An isoleucine on a helix of uracil phosphoribosyltransferase from Eubacteriales lay at the centre of the site covered by a 66-residue helical minibinder. All structures and binding effects described here were computed, not measured.

Target sequence: MGSIYLSDGEWKLMKALWRNGPCTITQLVILLKVETNWSKHTIITMLGRLEKKGALAYEEGGKAKLFYPIVKESEVTIDETKGFLDKVYNGSISLLINTLVGNQSISKEELDELHQILQKAEVDQIDRDSN

Starting binder: ETVEQQLVRLVIAWNRASAGSGAASRRARARVRAEFRRFEREFETELDDEEFRELLEEFADMIEEQ

Structure prediction before any mutation:
């Protein structure tokens, strides 16, 4: 039981929890108001769905429930990335990069950053092999 | 920076202050309360959005009880 699928809205709510720690419903409405303008009712509905999915839980924090994530953002993100890569690119990172490059979707600055990331990965691999 | 953005920053500051414990946390929470009261006074006559005003009142009640 590894993968939890999050809708676009559910991603926004979970990111608020990952960034800010335990939150009451009122705090979540405030935190998400600029980006979404969601009502309290919408937040309550989403919290119920996310709890049912096992993405978050709550505890009593005085007069109000405090909601907190029980899955790590990194784990949900990598599962989503792998799923997309498998579905669309048959697991090939090379095909994904070629698509982005071919559509001019990567700036020169982003290409330089990618190059540095790959160079660091090669250095780290050499270090592991030397140990 | 909008009124909504300022409120978001106050919520974030409150959560940071509340994450700790002891005297440092109490002092940090007191500072956020003072800042929130100044925010309320500054925007009291400019708040036309009833939903937003209700959120402010709920947040105010929450932080005064801790």

That isoleucine, target I30, was surrounded by L7, V8 and V11 from binder helix 1 and by L55 and F59 from binder helix 3. The target's L31 and V34 extended the nonpolar surface, and its N20, T26, Q27, K33 and K40 formed a polar border. Each variant was built on, and compared with, the best design so far, called the reference.

With E58Q in place on helix 3, the binder was predicted to underperform the reference. The glutamate had hydrogen-bonded to target T26 and formed a salt bridge with target K40. Glutamine, similar in size but neutral, kept the hydrogen bond and lost the bridge, which suggested that the charge mattered. E58 was retained.

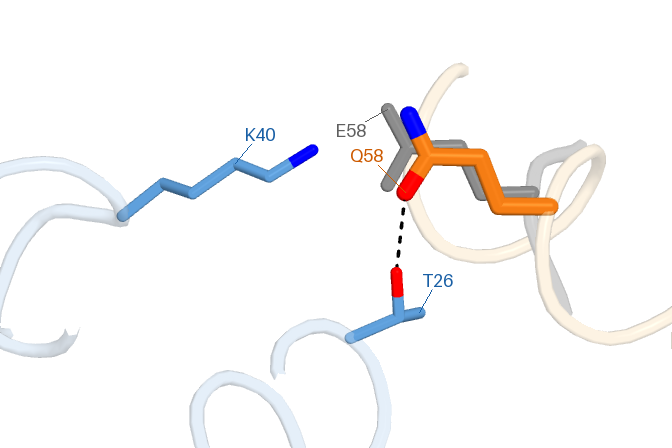
E58Q beside target T26 and K40, with the old side chain in gray, the new one in orange and target residues in blue. These views use one predicted model apiece and draw its polar contacts as dashes; the text counts only contacts that most of the models share.

With E50P introduced in helix 3, the computed affinity rose. Neither residue made steady contact with the target, but neighbouring binder D49 gained a salt bridge to target K33. Proline restricts the backbone and is often tolerated at the start of a helix, so it may have positioned the loop carrying D49. This variant became the reference.

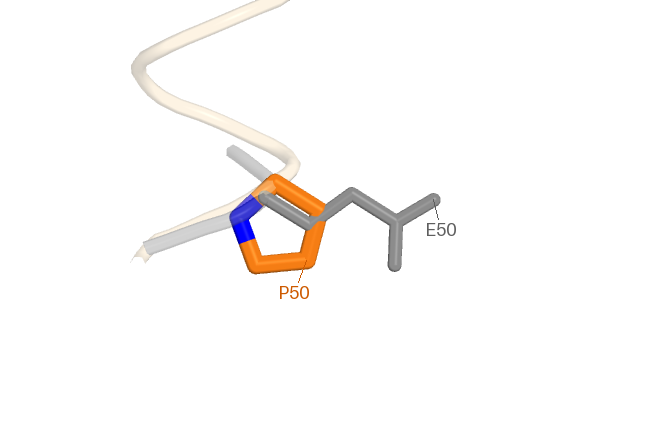
E50P, with no target residue close enough to be drawn.

E44R, on helix 2, was assessed next, and the modelled binder performed like the reference. Neither glutamate nor arginine engaged the target steadily, which probably explained why even a charge reversal made little difference. The substitution was not kept.

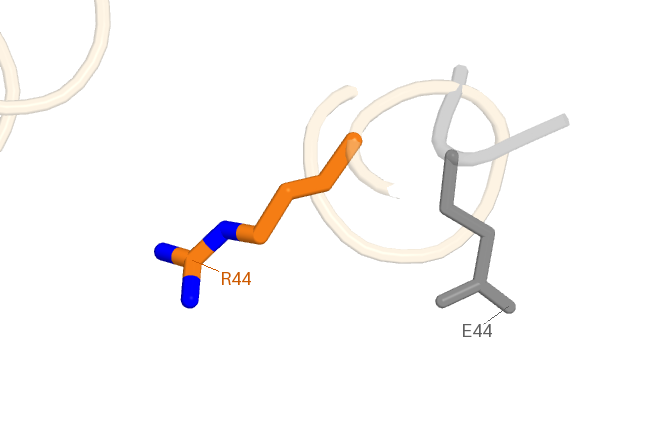
E44R, with no target residue within drawing range.

F59K in helix 3 gave what was likely a far poorer binder than the reference. The phenylalanine ring had rested against target Q27 and I30, whereas the lysine variant could not be placed reliably on the target. Removing the ring and bringing a charge up to the nonpolar I30 was a plausible cause. F59 stayed.

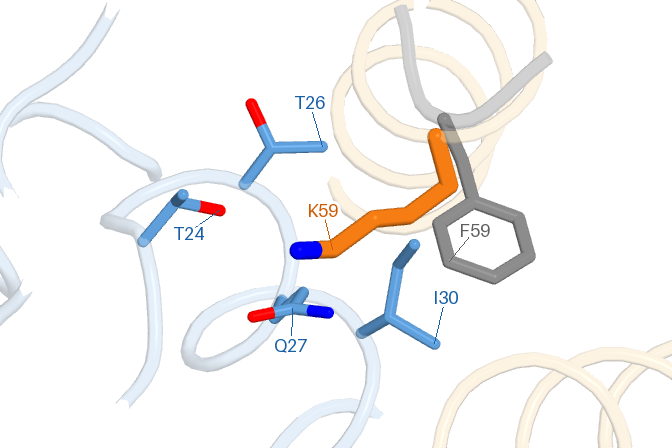
F59K laid onto the earlier design's pose, with target T24, T26, Q27 and I30.

The predicted outcome of N15T, on helix 1, was a greatly destabilized complex. Asparagine had hydrogen-bonded to target Q27 and to the backbone of target N20. Threonine kept the Q27 bond but only leaned against target N20 and G21, perhaps because it was too short to bond with that backbone. Elsewhere, binder E51 gained a salt bridge to target K33, and binder E58 lost its packing against target T26. The variant was dropped.

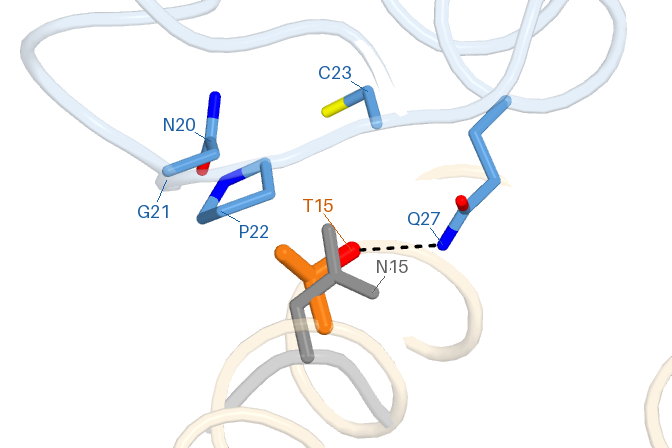
N15T among target N20, G21, P22, C23 and Q27.

The modelled grip of the F59Y variant on the target loosened. Tyrosine met target Q27 and I30 just as phenylalanine had, although adjacent binder E58 no longer nestled against target T26. The added hydroxyl may have been awkward to accommodate, nudging this part of helix 3. Phenylalanine was kept.

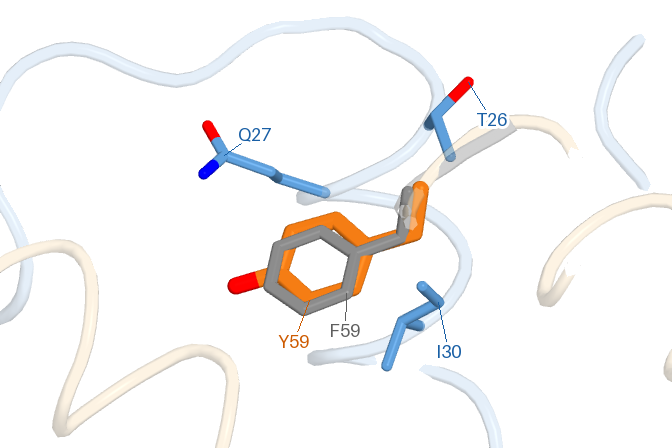
F59Y next to target T26, Q27 and I30.

With E58L in place, the binder was predicted to fall far short of the reference. Leucine still touched target T26 but could offer neither the hydrogen bond to it nor the salt bridge to target K40, and binder F59 lost contact with target Q27. Nonpolar contact alone seemed a poor match for this polar edge, and the reference stood.

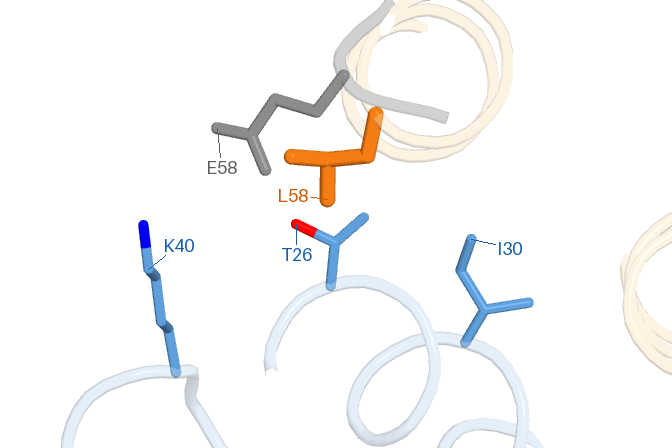
E58L with target T26, I30 and K40.

With N15S and L55E introduced together, the computed affinity fell sharply. Serine touched target N20 but made none of asparagine's hydrogen bonds. On helix 3, glutamate gave up leucine's contact with target I30 while gaining a hydrogen bond to target T26 and a salt bridge to target K40. Binder E58 and E65 also lost their packing against target T26 and K63, respectively. The new polar contacts apparently did not repay the losses, but neither substitution could be blamed alone. Both were discarded.

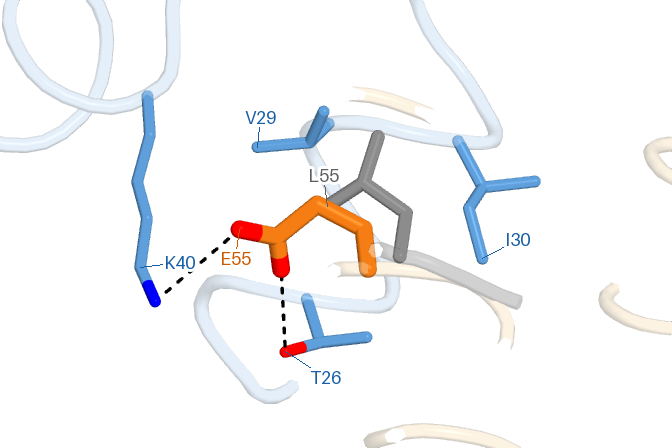
L55E surrounded by target T26, V29, I30 and K40.

E58Q was assessed again, now alongside P50, and the modelled binder underperformed the reference. This time glutamine hydrogen-bonded to target K40 as well as T26, while binder L55 slipped off target T26. A neutral hydrogen bond to the lysine seemed unable to replace a salt bridge, so E58 remained.

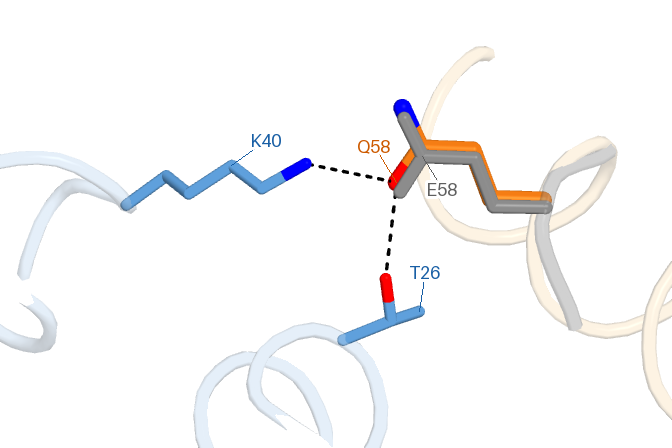
E58Q facing target T26 and K40.

V11R in helix 1 yielded a binder expected to be much weaker than the reference. Valine had sat snugly among target Q27, I30 and L31; with arginine, no trustworthy bound arrangement emerged. A long, charged side chain probably could not fit into this small, largely nonpolar space. V11 was retained.

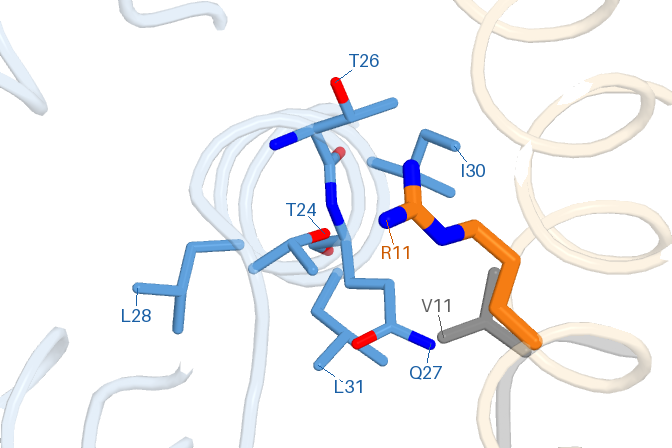
V11R overlaid on the earlier design's pose, with target T24, T26, Q27, L28, I30 and L31.

M62F, late in helix 3, was computed to stabilize the complex. Methionine had lain against target Q27, and phenylalanine settled instead against T24, in a target loop. The rigid ring may have covered this edge of the site with less loss of flexibility than methionine incurred. The variant, carrying E50P and M62F, became the reference.

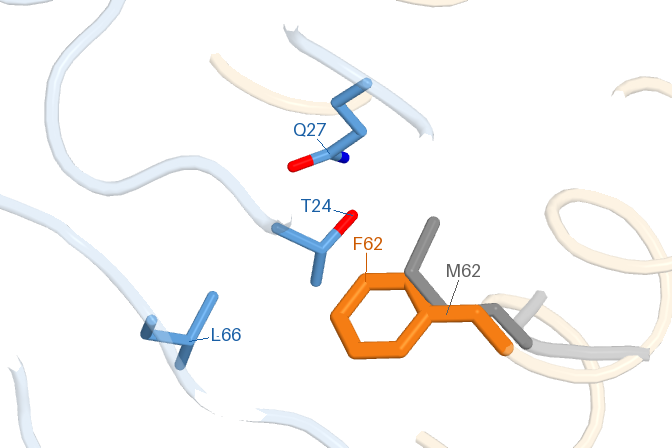
M62F near target T24, Q27 and L66.

The predicted grip of the variant combining E51D and E54L, both on helix 3, neither tightened nor loosened. Binder E51 had only grazed target S39 and K40, while binder E54 had formed a salt bridge with that lysine. Neither replacement held a steady target contact. The E54 bridge therefore looked dispensable, possibly because binder E58 still paired with target K40. Neither substitution was carried forward.

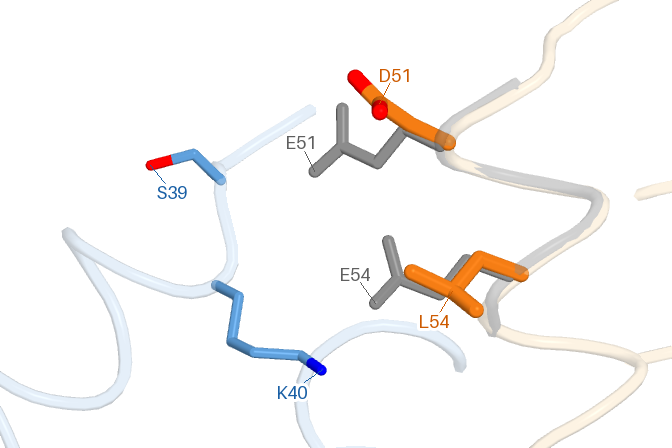
E51D and E54L with target S39 and K40.

With E58K in place, the binder was predicted to trail the reference by a wide margin. Glutamate had engaged target T26 and K40, but the lysine variant had no dependable docking position from which to read contacts. Repulsion from target K40 was a reasonable inference, consistent with the losses on neutralizing this position. The variant was set aside.

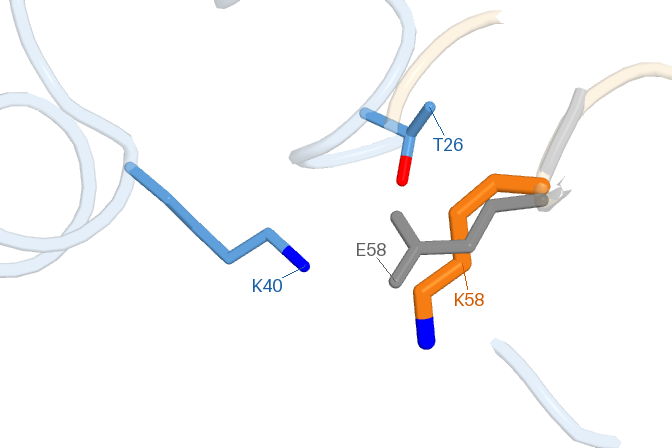
E58K superimposed on the earlier design's pose, beside target T26 and K40.

With V11M introduced, the modelled affinity dropped steeply. Methionine touched target Q27, I30 and L31 as valine had, and the only contact lost was between binder E4 and target K33, so the contacts did not explain the size of the effect. Taken with V11R, it suggested a space too tight for a long side chain, even a nonpolar one. Valine stayed.

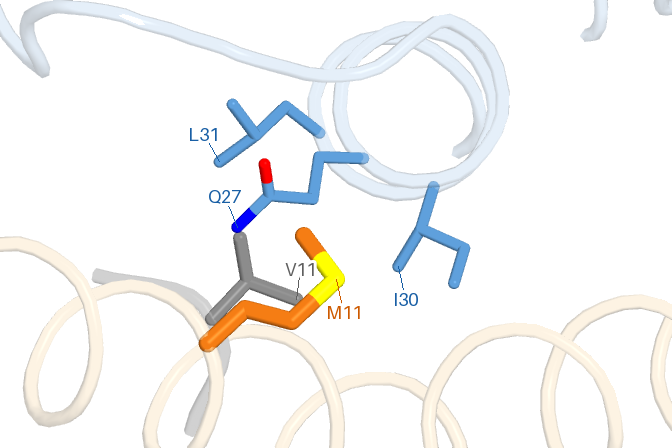
V11M against target Q27, I30 and L31.

F36L on helix 2 and F52W on helix 3 were assessed together, and the binder was predicted to outperform the reference. Position 36 had no steady target contact before or after. Binder F52 had reached only target K33, whereas the larger tryptophan spanned target I30, K33 and V34. Binder E51 and L55 also closed in on target K33, the former adding a salt bridge, while binder E4, V8 and L55 lost contact with target K33, L31 and T26, respectively. Broader coverage by tryptophan was an attractive explanation, but no variant separated it from F36L. Both entered the reference.

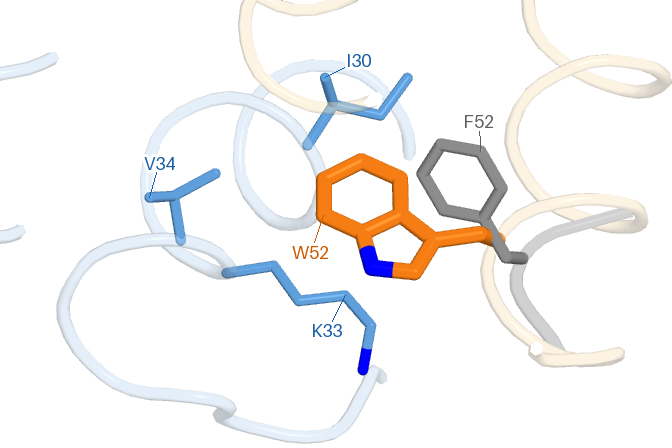
F52W alongside target I30, K33 and V34.

E58D gave a binder likely on par with the reference. The shorter aspartate lost the hydrogen bond to target T26 but still touched it and kept the salt bridge to target K40. Together with the glutamine, leucine and lysine variants, this pointed to negative charge as the main requirement, although a new bridge from binder E65 to target K63 may have offset a small loss. E58 was kept.

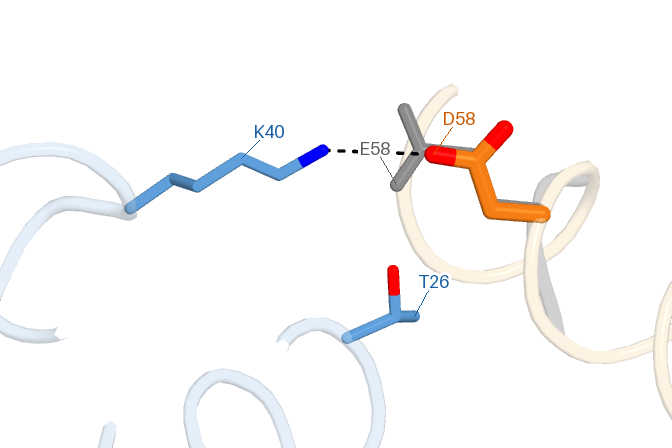
E58D close to target T26 and K40.

E51K left the computed stability of the complex essentially unchanged. Glutamate had lain against target K33 and paired with its charge, while lysine merely brushed it, and binder Q5 lost contact with target V34. The contacts did not explain this tolerance, though exposed salt bridges often contribute little and binder D49 still paired with target K33. The substitution was not adopted.

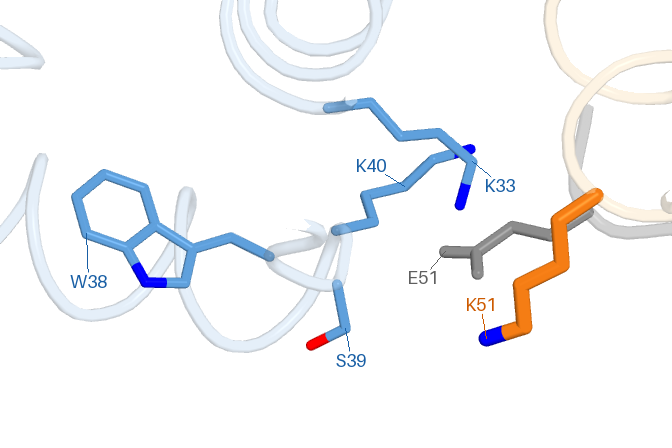
E51K with target K33, W38, S39 and K40.

The modelled hold of the variant pairing L55F with F59M weakened. Phenylalanine at 55 met target V29, I30 and K33, as leucine had, but methionine at 59 kept only target Q27 and let go of I30. Binder E65 gained packing and a salt bridge with target K63. Lost were binder Q5's contact with target V34 and, at target K33, the bridge from binder D49 and the packing of binder E51. Thinner coverage of I30 or crowding at 55 could each have contributed, and neither substitution was kept.

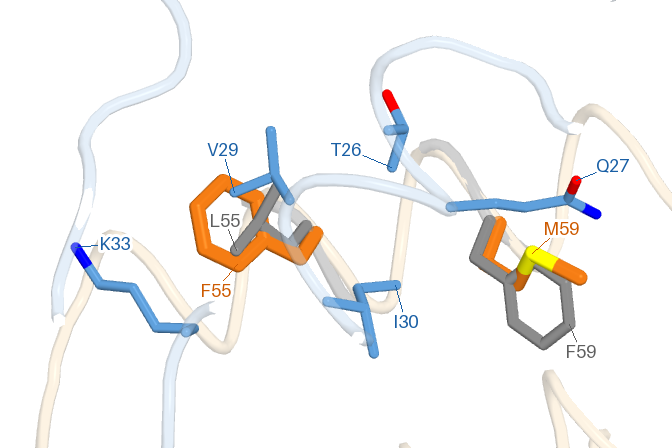
L55F and F59M among target T26, Q27, V29, I30 and K33.

The best design overall carried F36L, E50P, F52W and M62F. It was predicted to bind far better than the starting binder, and its interface was modelled with confidence.

Final binder: ETVEQQLVRLVIAWNRASAGSGAASRRARARVRAELRRFEREFETELDDPEWRELLEEFADFIEEQ

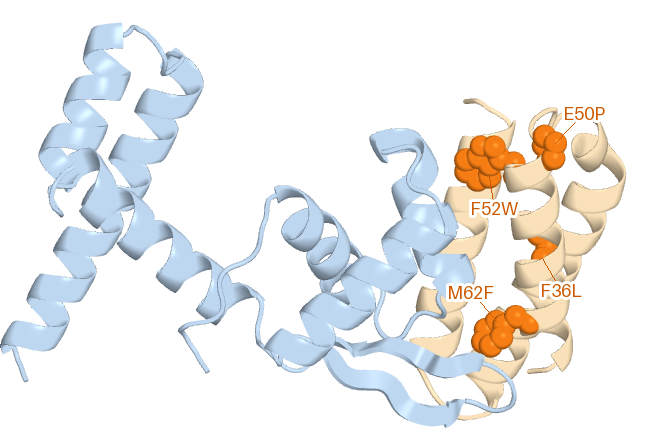
The whole final complex, with the target in pale blue, the binder in pale orange and the side chains that differ from the start as orange spheres.

The predictions favored a close nonpolar fit around target I30 and L31, supplied by binder L7, V8, V11, I12, L55 and F59. Among the residues tried, compact valine suited position 11 and phenylalanine suited 59. They also favored aromatic rings on either side of this core: binder F62 against target T24 and A64, and binder W52, tested only with F36L, across target I30, K33 and V34. Proline at 50 helped without steady target contact, possibly by presenting binder D49 to target K33.

At the polar border, the predictions favored asparagine at binder position 15, bonded to target Q27 and the N20 backbone, and either glutamate or aspartate at 58, facing target K40. The charges at binder positions 44, 51 and 54 appeared negotiable. The changes to avoid were a long side chain at 11, a shorter one at 15, a neutral or positive one at 58, and a charge or added hydroxyl at 59.